Student: The target is RNA 3'-terminal-phosphate cyclase (ATP), possibly just one domain of it.

Target sequence: MLIIDGSYGEGGGQIVRTAVSLSALTKIPVKIINIRSKRKNPGIRAQHLNAIKAVADLCNAKVKNLIMGSEQIEFIPDEISDRKIFIDIETAGSISLVLQALFIASIFNNVEVEIKGGSQQLRFSIKKCIILNCYG

Starting minibinder: MKDFEEIAEDFKKLFESGDFSSKDLRKANIRYNRIFVRIVKQLMKESGDEDIKKVLKQIFKDKEFRKILKEAEKKDD

Modelled complex:
């Protein structure tokens, strides 16, 4: 199990999201400690929780201590499945953080994302989106 | 050239190496944020659908995206 110190540098939530996304992609379990331990409000906040939950759903991960304020989690990934991930802008906390986490974890798989915002929606394939924007 | 796929493969190899430290993860995070910003910007430029543009504008209004954008445009340690 790879151990990541979440307090490194500025101790932001980006390290946690990136580690979880790479864990899902590589199937290497990760333990992340000292999550945002130097911040006024340490540990996992709602926007981080929602992003990690999305990745966990994608790869059917077992996640220990995934709760608000937790300063450590264990992320134990399983197989990434071909599935549609639904994101409601109003419940996502931060749509950008959820998308950030999903993009790395999903690059080599057929994952569709549907984003709802009021009466509007956006549906796209992560793989097709990458191909279109990177000139395959 | 599939630049995003190459960068993601580099992230994967770095993570699988077993020598991946918190410092290496921070470097990977900076590279990752640059890719993410590039993709979001490209989606805005290439979208011809007004409904899709409205959803993408929500991403650009997102406070966390604005932080990622600022960090991705200027590297710091």
């Amino acid at each position: 199990m790879l151990i990541i110190d979440g307090s490194y540098g500025e101790g932001g939530g980006q390290i946690v999201r990136t580690a979880v996304s790479l864990s899902a992609l590589t199937k290497i379990p990760v333990k992340i400690i000292n999550i945002r331990s130097k911040r006024k409000n340490p540990g996992i906040r709602a926007q981080h929780l929602n992003a990690i939950k999305a990745v966990a759903d994608l790869c059917n991960a077992k996640v220990k201590n995934l709760i608000m304020g937790s300063e450590q989690i264990e992320f134990i990934p399983d197989e990434i499945s071909d599935r549609k991930i639904f994101i409601d802008i109003e419940t996502a906390g931060s749509i950008s953080l959820v998308l950030q986490a999903l993009f790395i974890a999903s690059i080599f798989n057929n994952v569709e994302v549907e984003i709802k915002g009021g009466s509007q929606q956006l549906r796209f394939s992560i793989k097709k989106c990458i191909i279109l924007n990177c000139y395959g | 050239m599939k630049d995003f796929e190459e960068i993601a493969e580099d992230f994967k190899k770095l993570f699988e190496s077993g020598d991946f430290s918190s410092k290496d993860l921070r470097k990977a995070n900076i590279r990752y944020n640059r890719i993410f910003v590039r993709i979001v910007k490209q989606l805005m430029k290439e979208s011809g659908d007004e409904d899709i543009k409205k959803v993408l504008k929500q991403i650009f209004k997102d406070k966390e995206f604005r932080k990622i954008l600022k960090e991705a445009e200027k590297k710091d340690d």

All structures and binding outcomes here are computed predictions, not measurements.

The first candidate changes F to I at position 4 and S to M at position 22. How does it fare?

Tutor: Predicted binding is about the same, so the baseline stays. Binder I4 keeps the contacts with target I107 and I130. M22 gives up serine's hydrogen bond to the backbone of target D5 but packs against target I4, D5, Y8 and I15, perhaps an even trade.

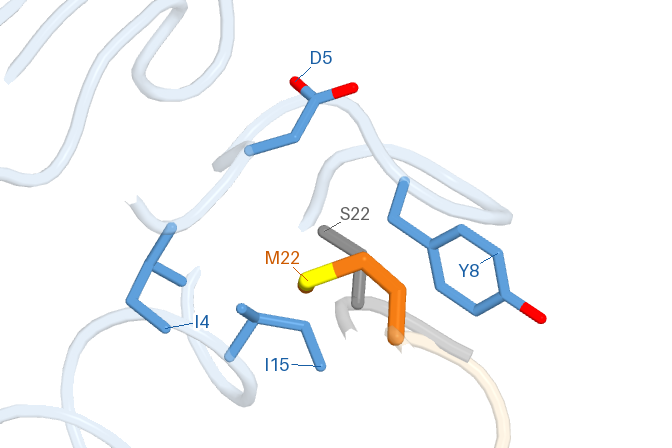
S to M at position 22 near target I4, D5, Y8 and I15, with the old side chain gray, the new one orange and target residues blue. Dashes in these pictures mark polar contacts in a single prediction; some don't hold up in repeat predictions, and the text doesn't count them.

Student: What about F to M at position 11, I to L at 39 and E to N at 64?

Tutor: The score is essentially level, and none is kept. Binder M11 still meets target L22 and L39 still meets target F103, so both spots remain hydrophobic. N64 retains target L97 but loses S94.

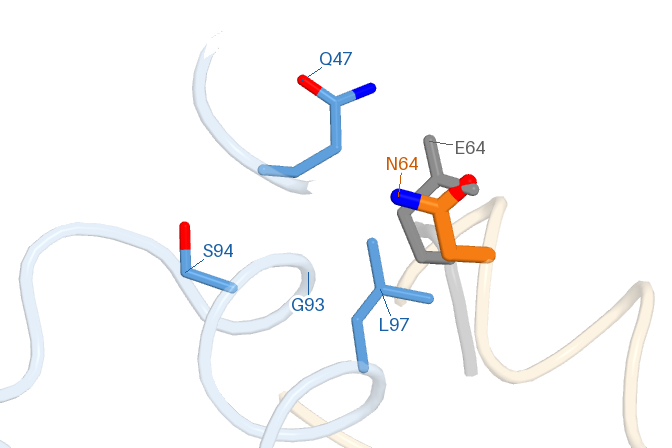
E to N at position 64, with target Q47, G93, S94 and L97.

Student: And A to V at position 8 with N to D at 33?

Tutor: The pair is predicted to strengthen binding and becomes the baseline. Position 8, in the first helix, goes from packing against target I107 to grazing target L25. In the second helix, position 33 exchanges a hydrogen bond to target Q100 for a salt bridge with target R17. That charge pairing may help, but neither edit is tested alone.

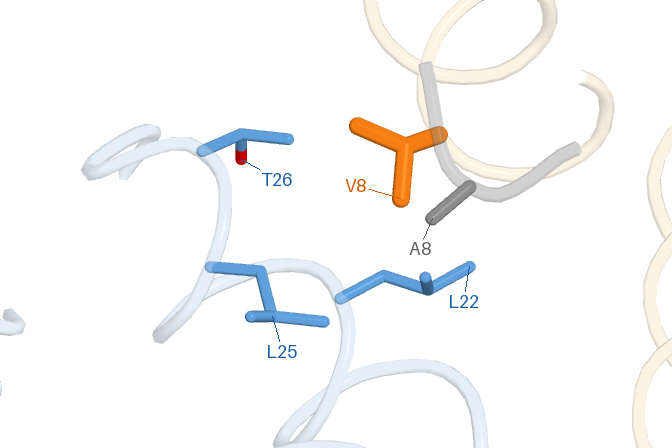
A to V at position 8, the old binder laid onto the new pose, with target L22, L25 and T26.

Student: Next come D to T at position 3, G to K at 18 and I to V at 59.

Tutor: This candidate is far superior by the score, and all three carry forward. Binder T3 just brushes target N133, K18 has no lasting target contact, and position 59 shifts from target L99 to S96. Elsewhere, binder F4, E5 and D33 gain target Y135, F108 and Q14, respectively. The edited residues' own contacts hardly explain so large a gain.

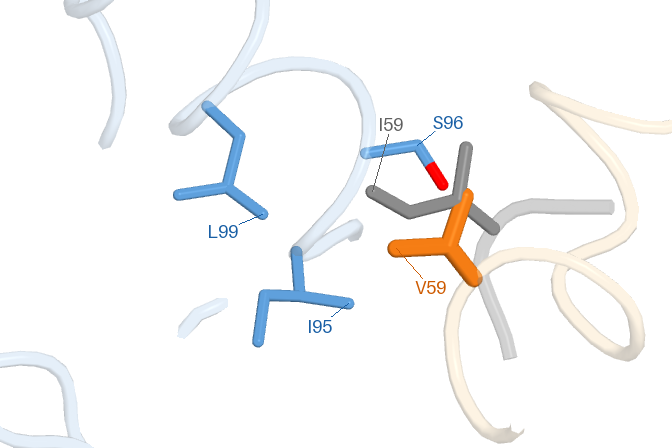
I to V at position 59, with target I95, S96 and L99.

Student: Suppose we change I to L at position 7 and V to A at 8?

Tutor: Predicted binding weakens sharply, so the baseline stands. Position 7 loses target Y135, as do binder F4 and I39. A8 keeps target F108 but no longer reaches target L25. Looser hydrophobic packing is a plausible cause, though the edits cannot be separated.

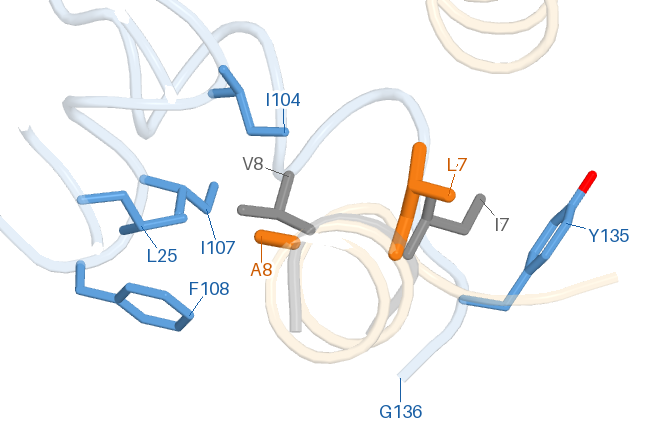
V to A at position 8 and I to L at 7, with target L25, I104, I107, F108, Y135 and G136.

Student: How about L to A at position 25 and E to K at 64?

Tutor: That is far inferior by the score, and both are dropped. Binder L25 rests against target I4, I15 and A19, and E64 against target S94 and L97, but the candidate cannot be placed reliably on the target. Removing most of a hydrophobic side chain could be responsible, as could reversing the charge.

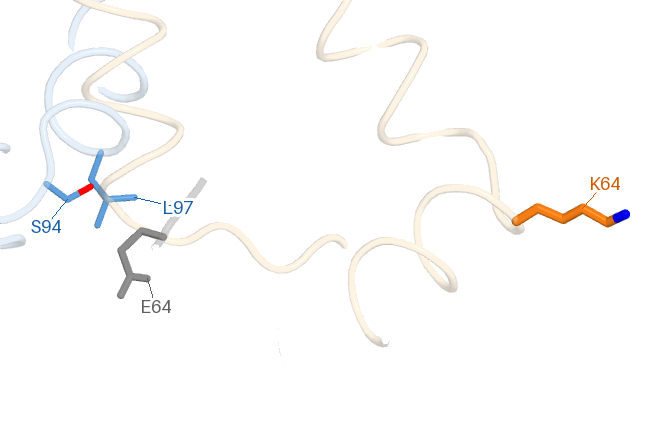
E to K at position 64, the variant laid onto the earlier design's pose, with target S94 and L97.

Student: What does N to A at position 29 do?

Tutor: It is predicted to strengthen binding and joins the baseline. Both residues pack against target Q14 and T18, although alanine gives up the hydrogen bond to T18. A small side chain that favors helices and buries no polar group probably suits this spot.

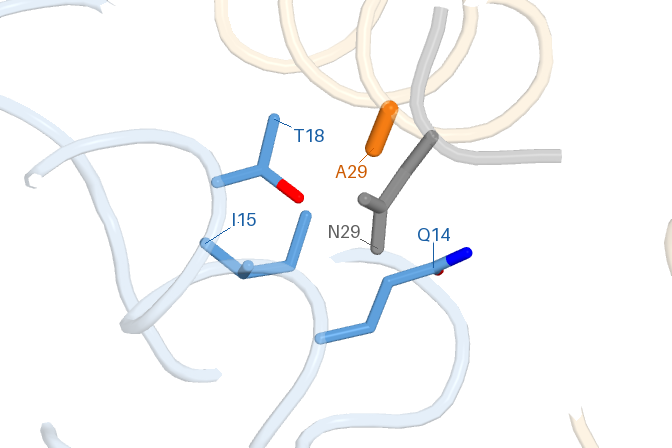
N to A at position 29, with target Q14, I15 and T18.

Student: And F to V at position 36?

Tutor: The edit is predicted to weaken binding greatly and is discarded. Binder F36 spans target L99, Q100 and F103, while valine meets Q100 and I104. The short side chain apparently cannot replace the ring's reach along this target helix.

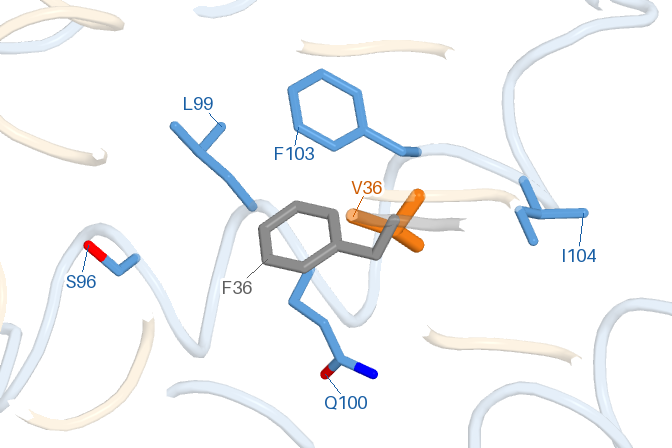
F to V at position 36, with target S96, L99, Q100, F103 and I104.

Student: Now consider E to H at position 5 with R to M at 31.

Tutor: By the score it is inferior, leaving the baseline in place. Binder H5 adds target I107 to the existing F108 contact, M31 loses arginine's faint touch on target G136, and binder V59 leaves target S96. These mixed changes give no clear explanation.

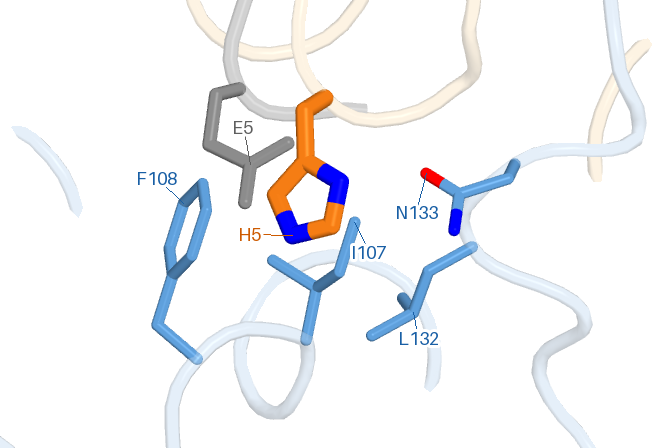
E to H at position 5, with target I107, F108, L132 and N133.

Student: What of E to K at position 9, Q to I at 58 and E to N at 64?

Tutor: Predicted binding hardly moves, and none is retained. Position 9 has no persistent target contact with either charge. Position 58 loses its hydrogen bond to target Q120 and only skims I95 and Q120, while binder N64 gains one to target S94. Those changes may offset each other.

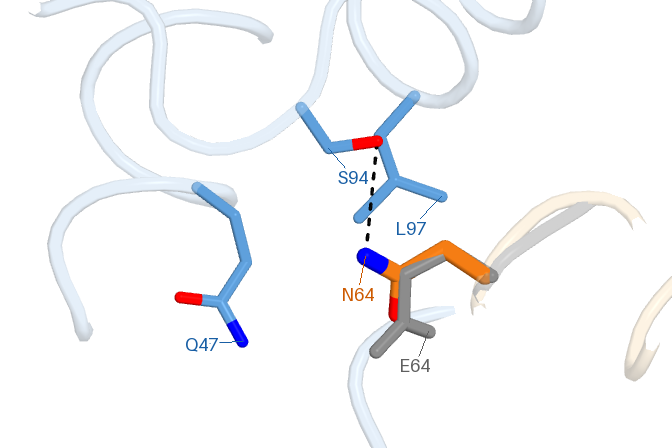
E to N at position 64, with target Q47, S94 and L97.

Student: How do E to L at position 5 and E to D at 71 fare?

Tutor: They are predicted to weaken binding, so neither stays. Binder L5 contacts target I107 as well as F108, and position 71 remains off the interface. However, binder Y32 loses its packing against target S21 and its hydrogen bond to the backbone of target A101. That disturbance may outweigh the added hydrophobic contact.

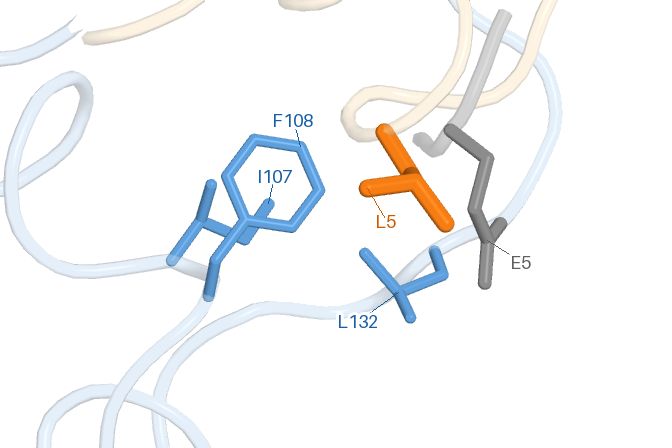
E to L at position 5, the old binder laid onto the new pose, with target I107, F108 and L132.

Student: What about E to N at position 64 alone?

Tutor: It is comparable by the score, so E64 stays. Binder N64 hydrogen-bonds to target S94 instead of packing against it, and keeps target L97. The negative charge seems dispensable.

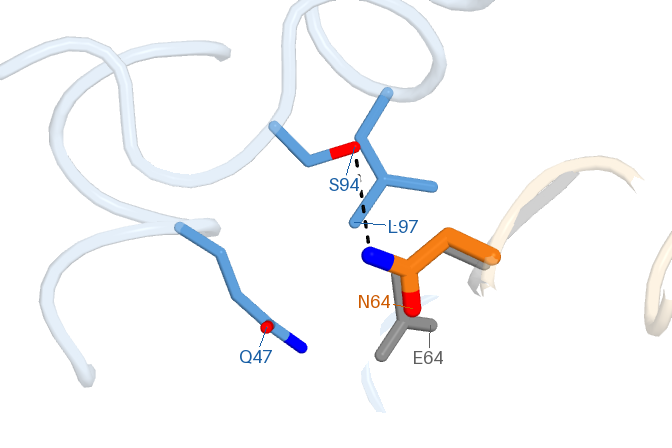
E to N at position 64, with target Q47, S94 and L97.

Student: Take F to I at position 4, I to L at 39 and Q to I at 58.

Tutor: Predicted binding is little changed, and so the baseline holds. Binder I4 keeps target I107 but loses I104 and F108. L39 keeps target F103 and I130 but loses L132, and I58 again forfeits the hydrogen bond to target Q120. These particular contacts appear to leave some slack.

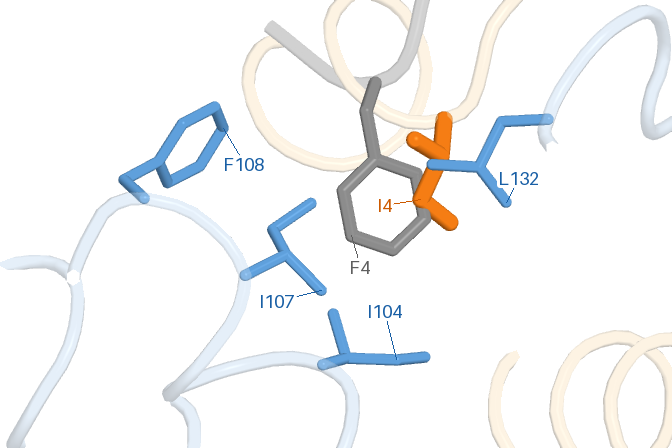
F to I at position 4, with target I104, I107, F108 and L132.

Student: And F to L at position 36?

Tutor: Leucine is inferior by the score and is not adopted. It keeps target Q100 and F103 but misses L99. Valine, which costs more, misses both L99 and F103, suggesting that coverage of this hydrophobic patch matters.

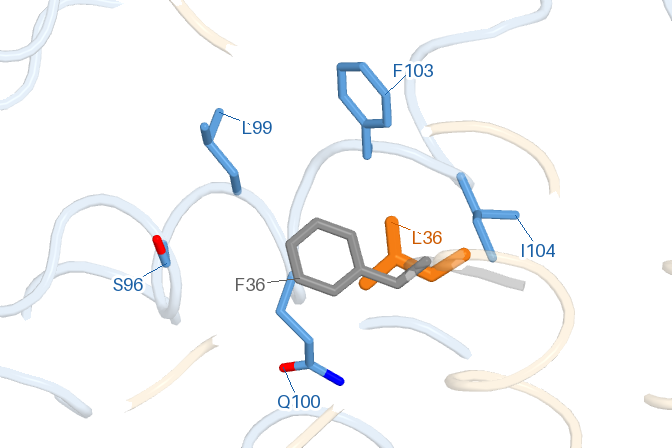
F to L at position 36, with target S96, L99, Q100, F103 and I104.

Student: What happens with F to S at position 11 and A to H at 29?

Tutor: Binding is predicted to weaken, and both are set aside. Binder S11 still touches target L22 but offers little nonpolar surface. H29 keeps target Q14 and loses T18. Either a poorly covered leucine or crowding at position 29 could account for it.

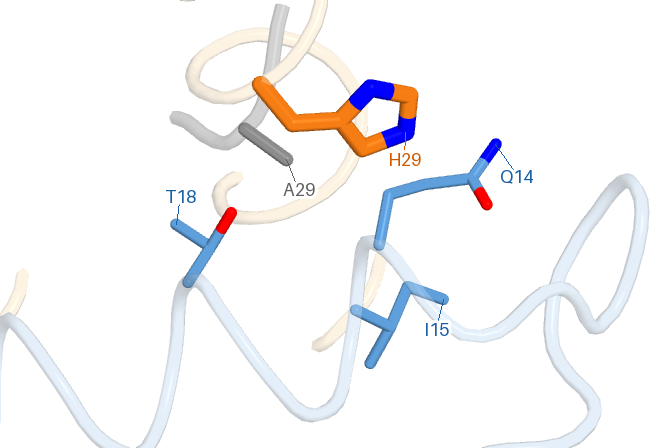
A to H at position 29, with target Q14, I15 and T18.

Student: And F to M at position 4?

Tutor: The score is about even, so the baseline remains. Binder M4 keeps target I104 and I107 while losing F108. As with isoleucine, a nonaromatic hydrophobic side chain seems sufficient.

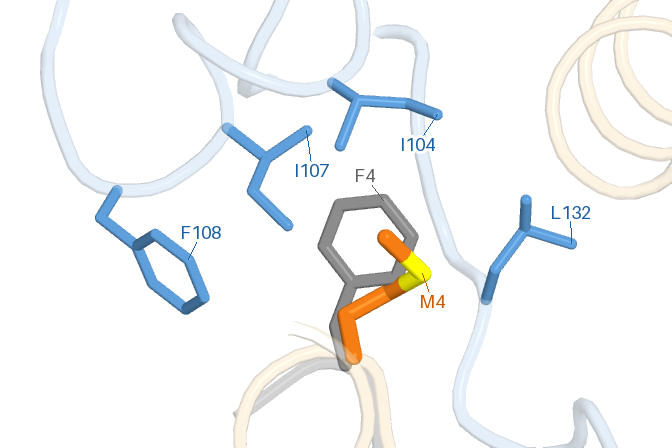
F to M at position 4, with target I104, I107, F108 and L132.

Student: Which design is best overall?

Tutor: The baseline carrying T3, V8, K18, A29, D33 and V59. It is far superior to the start by the score, with a confidently predicted interface.

Its sequence: MKTFEEIVEDFKKLFESKDFSSKDLRKAAIRYDRIFVRIVKQLMKESGDEDIKKVLKQVFKDKEFRKILKEAEKKDD

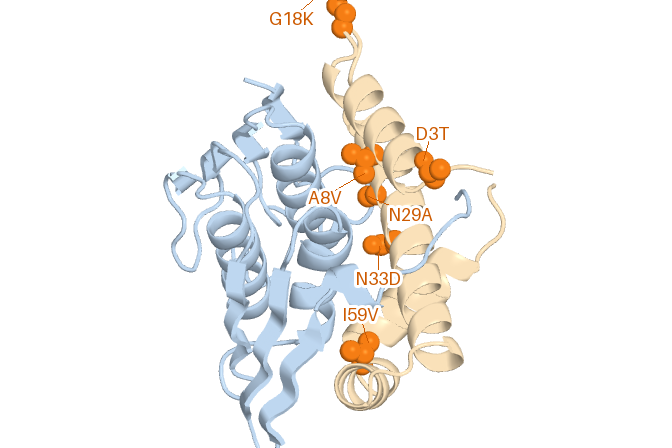
The whole final complex, with the target pale blue, the binder pale orange and side chains that differ from the start as orange spheres.

Student: So what does this target want from a binder?

Tutor: The predictions favor broad hydrophobic packing around a few polar contacts. The clearest preferences are phenylalanine at binder position 36, against target L99, Q100 and F103, and alanine at 29, against target Q14 and T18. Binder F15 covers the patch around target L22, and Y32 both packs and hydrogen-bonds near target S21 and Q100, though neither is ever edited.

Edits made in combination suggest keeping binder I7, V8 and L25, a large hydrophobic residue at 11, and D33, which ends up hydrogen-bonded to target Q14 and Q100. Positions 4 and 39 tolerate similar hydrophobic residues, and 64 accepts E or N.

The predictions argue against shrinking position 36 and, less certainly, against shrinking 8 or 25, enlarging 29, putting lysine at 64 or replacing E5 with H or L.